The binder, a 71-residue miniprotein, covered a stretch of β-sheet and the neighboring loops and helices on a tRNA (guanine-N(7)-)-methyltransferase from Verrucomicrobiota. This surface mixed hydrophobic side chains with arginines and an accessible strand backbone.

Target sequence: MELELGCGDGSFTLEYALAHPDRNIVALERLLGRISKLDRKAHRAGLKNLRLLRAEAAYVLEYLLPSGLLDAIHVYFPDPWPKKRHHKNRLISDKFPPLAEHLLRESGIVYLRTDNTEYFEQMLEVFNAAEGYETAETPESIKRVVTDFEQEFNEQGIPTCYAAFRKTRG

Starting binder sequence: MKLTKEDVEYAYDFFEEVFGVEVGPKGLLSPENDEELLKIVYSAAKKEFGIEDINNLEQLLKVIDKYEEEQ

All structures were computed, and every gain or loss in binding was a prediction that no experiment checked. Below, target residues are labelled as such, and all others belong to the binder.

In the starting model, E22 and G24 of a short strand formed backbone hydrogen bonds with target R54 and L52. F15 and F19 of the first helix lay against target L64. The second helix supplied a salt bridge from D34 to target R51, hydrophobic contacts from L37 and I40, and hydrogen bonds from K47 and E48 to target Y63. This design was the initial reference. Each variant was built on the reference, the best design so far, and replaced it only if it ranked higher.

L28Q/K39L was predicted to be beneficial and became the reference. In the loop after the strand, L28 had touched target G46 and L47 and formed a backbone hydrogen bond to target R51. Glutamine lost that bond but extended the contact to target K48. In the second helix, K39 had rested against target L69, whereas leucine only grazed target P66 and L69. E36 also gained a hydrogen bond to target N24. A polar amide may suit the loop position better than leucine, but neither mutation was tested alone.

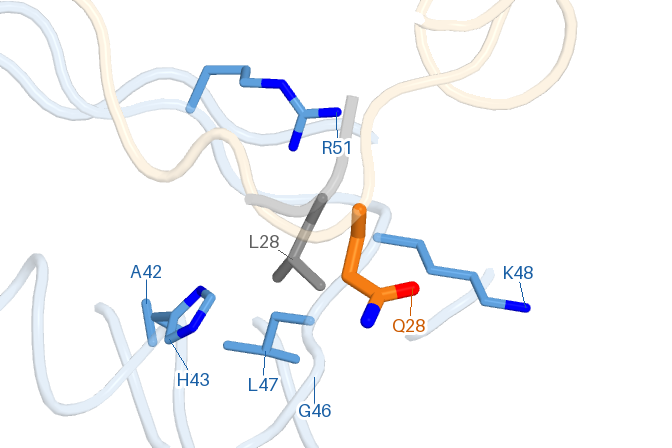
L28Q near target G46, L47, K48 and R51, with the old side chain in gray, the new one in orange and target residues in blue. Here and below, any dashes link polar atoms that lie close in one sampled model; a bond that most other predictions lack is treated as absent in the text.

Y12F/F15Y/F19W, in the first helix, was predicted to be strongly deleterious and was discarded. Y12 had only brushed target R51, but F15 and F19 both met target L64, and F19 formed a backbone hydrogen bond to target Y59. The variant could not be placed reliably on the target. An added hydroxyl and a larger ring may have fitted poorly around the leucine.

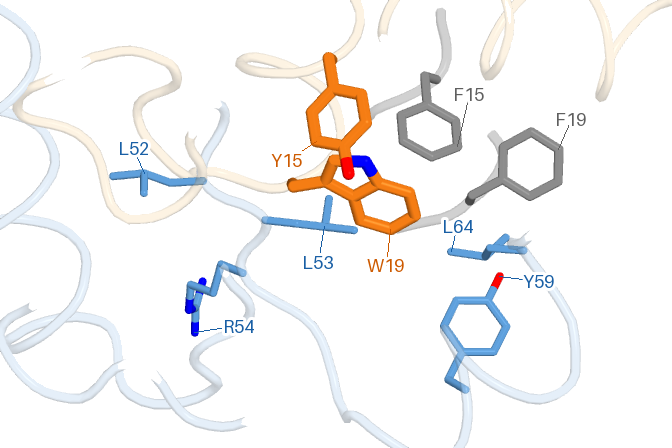
F19W and F15Y near target Y59 and L64, with the variant laid onto the earlier design's pose.

For Q28I/D34Q, the prediction was also strongly deleterious, and no dependable binding mode emerged. Isoleucine put a branched hydrocarbon where glutamine had followed target G46, L47 and K48. D34Q removed the negative charge that paired with target R51, a plausible cause of the loss, though the loop mutation could have contributed.

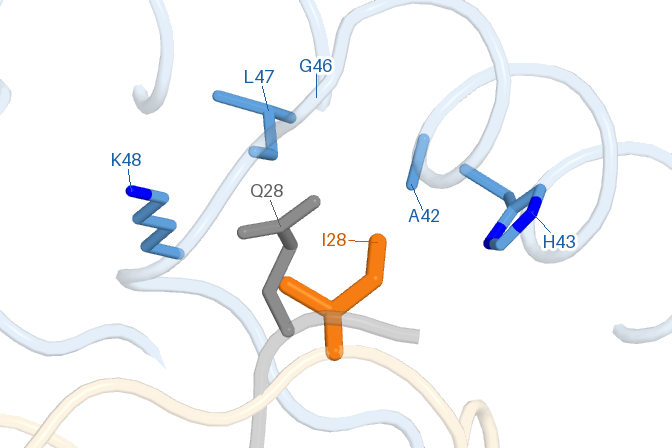
Q28I beside target G46, L47 and K48.

The single mutation S43T, in the second helix, was predicted to be deleterious and was not kept. Serine had touched target P66, and threonine reached target L64 and L65 as well. However, F19 lost its hydrogen bond to target Y59, and P25 lost contact with target A42. The extra methyl group may have nudged the binder out of position, so that added local contact came at a cost elsewhere.

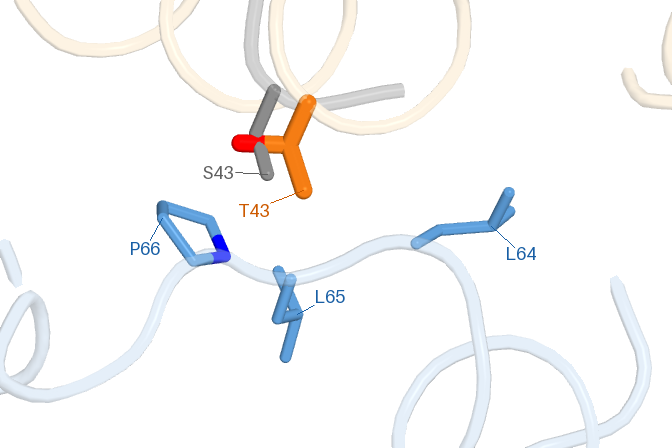
S43T beside target L64, L65 and P66.

Y12E/E22Y was predicted to be strongly deleterious. E22 had engaged target R54 through both its backbone and a salt bridge. Tyrosine could in principle keep the backbone bond but not the charge pair, while glutamate at position 12 replaced an aromatic ring that may have supported the binder's own fold. With the variant's placement uncertain, these effects could not be separated.

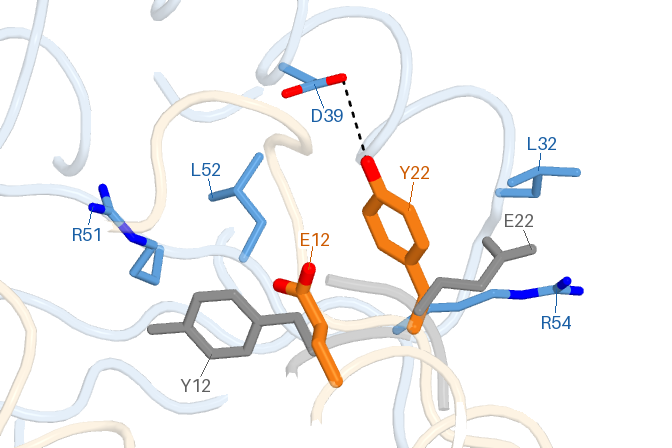
E22Y and Y12E, shown with target R51, L52 and R54.

G24T/L37F/Q59K was predicted to be beneficial, and all three mutations were carried forward. L37 had contacted target M1 and R51. Phenylalanine kept these contacts and spread across target N24, I25, V26, N49 and L50, suggesting that a flat ring matched this part of the sheet. T24 preserved the backbone bond to target L52, and threonine generally favors strand geometry. Position 59, in the third helix, made no stable target contact before or after. F37 offered the most visible explanation, although its contribution was not isolated.

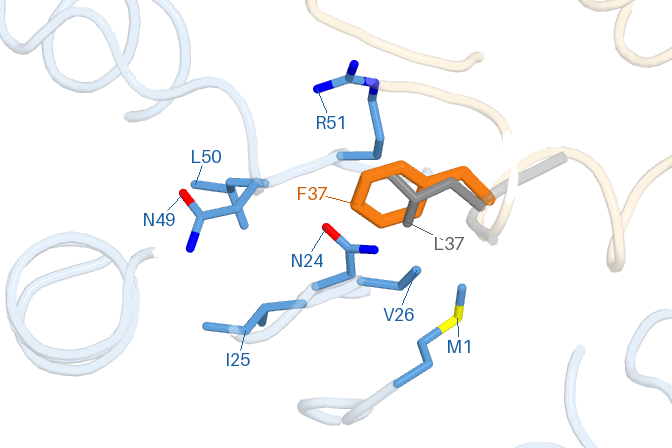
L37F against target M1, N24, I25, V26, N49, L50 and R51.

With L29M/F37W/I40V, the predicted effect was strongly deleterious. Methionine at loop position 29 kept the contact with target R51. Tryptophan, despite its size, touched only target M1, V26 and R51, and the shorter valine retained target L65 but no longer reached target M1. The indole probably could not settle where the phenyl ring had, and the trimmed neighbor may have loosened the fit further.

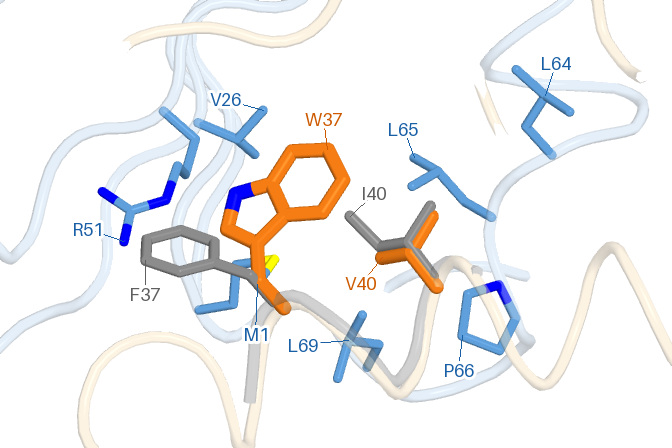
F37W and I40V near target M1, V26, R51 and L65.

E36M/F37M was likewise predicted to be strongly deleterious. M36 stayed close to target M1 and N24 but lost the hydrogen bonds that glutamate had made to both. M37 touched target V26, R51 and L53, giving up much of the surface covered by the ring. Hydrophobicity alone appeared insufficient to replace a polar partner and a flat aromatic face.

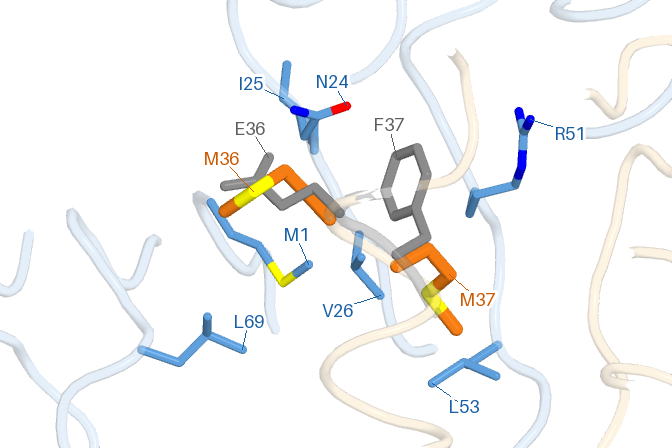
F37M and E36M near target M1, N24, V26, R51 and L53.

I40E/K47Y was predicted to be strongly deleterious and gave no trustworthy complex. I40 had lain against target M1 and L65, where a carboxylate would probably be costly to bury. Further along the second helix, tyrosine removed the lysine amine, a likely donor for the hydrogen bond to the backbone of target Y63.

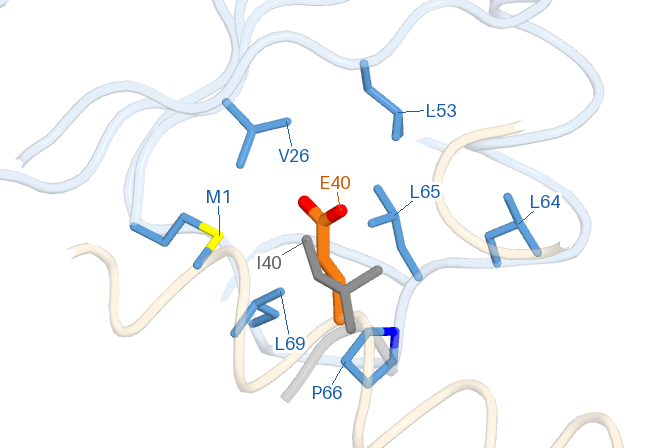
I40E near target M1, L64 and L65, with the variant laid onto the earlier design's pose.

A strongly deleterious effect was also predicted for D34S/K47E, whose position on the target was unresolved. Serine could not form the salt bridge to target R51, and glutamate could not donate a hydrogen bond to the backbone of target Y63. Both positions had now changed in separate unfavorable variants, consistent with a role for their charges, though always alongside another mutation.

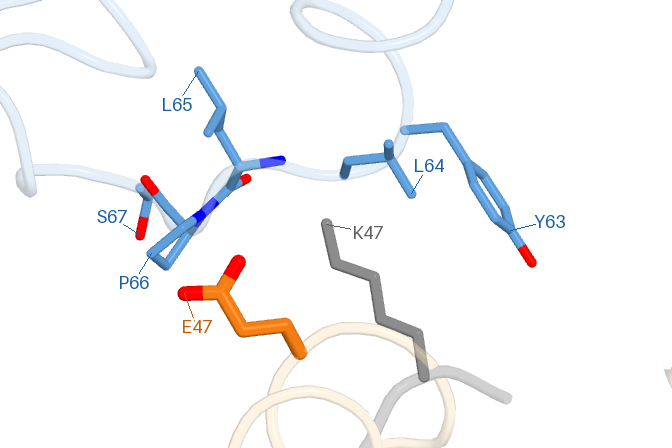
K47E near target Y63, L64 and L65, with the variant laid onto the earlier design's pose.

E22H/F37D was predicted to be strongly deleterious, again without a reliable bound arrangement. Histidine gave up the negative charge facing target R54. Aspartate replaced the broad ring with a small charged group near target V26, and any attraction to target R51 apparently did not compensate.

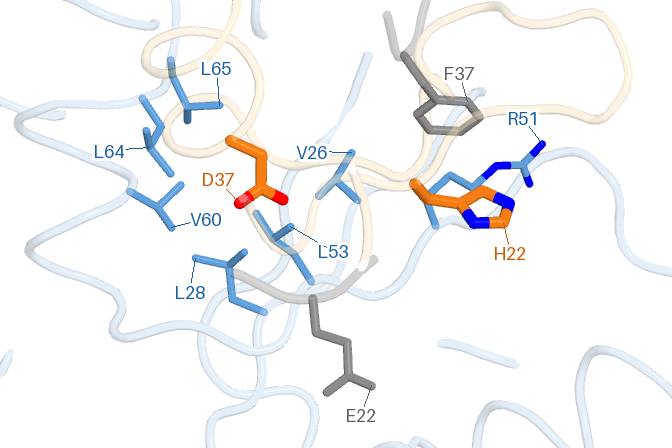
F37D and E22H, shown with target V26, R51 and L53, with the variant laid onto the earlier design's pose.

L3I/Y10R was predicted to be beneficial and became the new reference. Neither position 3, near the N terminus, nor position 10, in the first helix, held a stable contact with the target before or after. The contacts therefore did not explain the gain, which may have arisen within the binder itself.

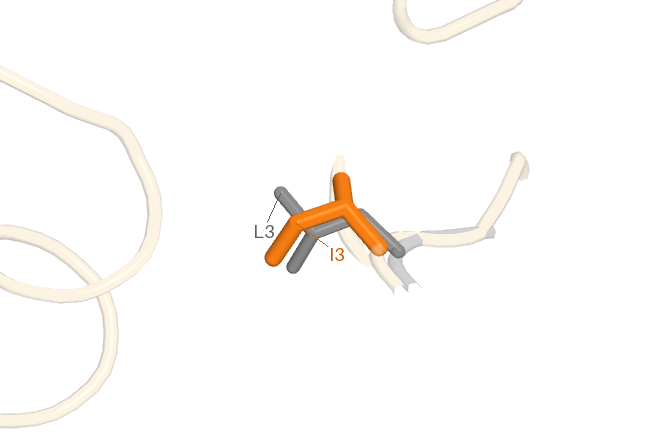
L3I, with no target residue close enough to be drawn.

E22A/L29W/F37T was predicted to be deleterious and was rejected. Alanine retained the backbone bond to target R54, which was the only contact E22 still made in this reference. W29 merely skimmed target K48 and R51, where leucine had rested on the arginine. T37 exchanged the ring's extensive contacts for a hydrogen bond to target N24, a residue that N33 now also engaged. These polar contacts may have limited the damage, but they did not appear to replace the ring.

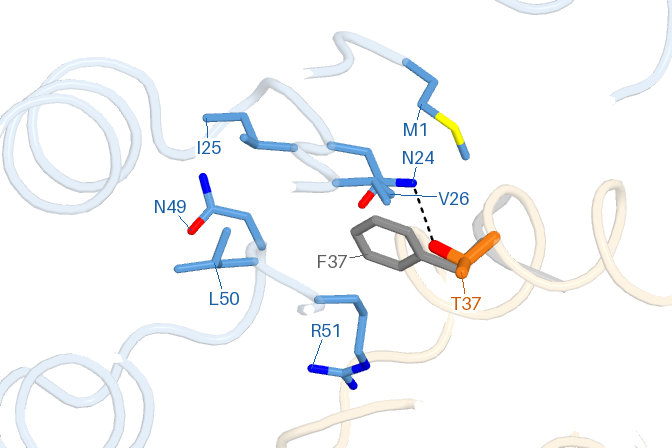
F37T, shown with target M1, N24, V26 and R51.

For Y12D/E22L/E48W, the prediction was strongly deleterious, and the complex could not be modelled with confidence. The variant removed the ring of Y12 near target R51, placed leucine in the strand opposite target R54, and replaced the E48 carboxylate that had bonded to target Y63. Lost hydrogen bonding or a disturbed first helix could each have been responsible.

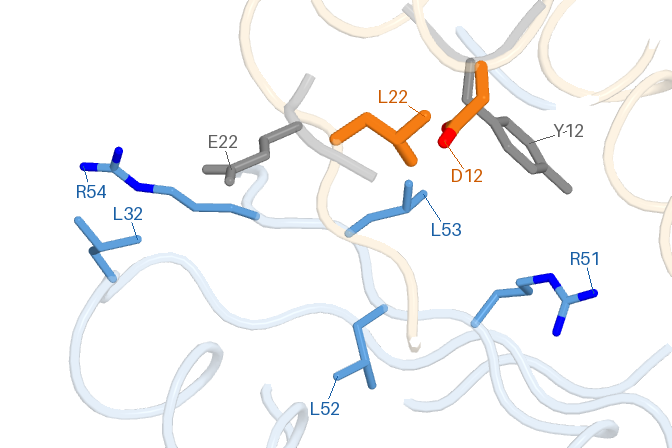
E22L and Y12D, shown with target R51, L52 and R54.

L29D was predicted to be beneficial and was retained. Leucine had leaned on target R51, whereas aspartate made no persistent target contact, so no new salt bridge accounted for the gain. Aspartate may have suited an exposed loop better, or offered longer-range attraction to the basic target residues nearby.

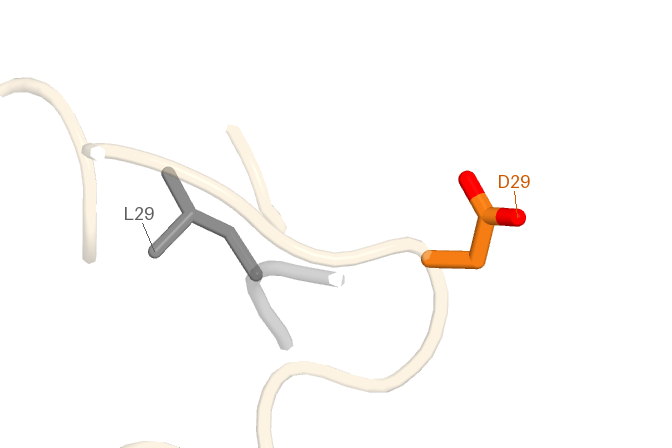
L29D, with the old binder laid onto the new pose and no target residue close enough to be drawn.

This variant, carrying L3I/Y10R/G24T/L28Q/L29D/L37F/K39L/Q59K, was the best overall. It ranked far above the starting design, and its interface was predicted with confidence.

Final binder sequence: MKITKEDVERAYDFFEEVFGVEVTPKGQDSPENDEEFLLIVYSAAKKEFGIEDINNLEKLLKVIDKYEEEQ

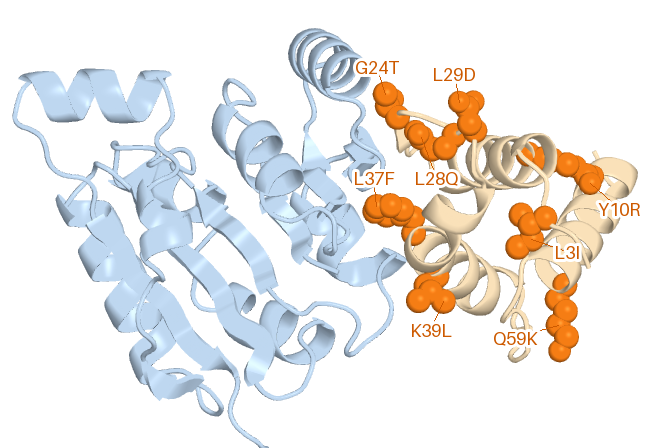
The final complex, with the target in pale blue, the binder in pale orange and side chains that differ from the start as orange spheres.

The predictions favored a binder that paired its strand with target L52 and R54 through the backbone of T24 and E22, and laid phenylalanine at position 37 across the surface around target V26 and R51. Hydrophobic support came from F19 against target L64, V21 and V23 against target L53, and I40 against target L65 and L69. Around these, the preferred polar partners were an acid at position 34 for target R51, glutamate at 36 for target N24, and lysine at 47 for the backbone of target Y63 and L65.

Single mutations supported a small serine at position 43 and aspartate over leucine at 29. Evidence from combined mutations, which was less specific, argued against replacing F37, shortening or charging I40, removing the charges at 34 and 47, putting bulky residues at 22, or altering the aromatics at 12, 15 and 19.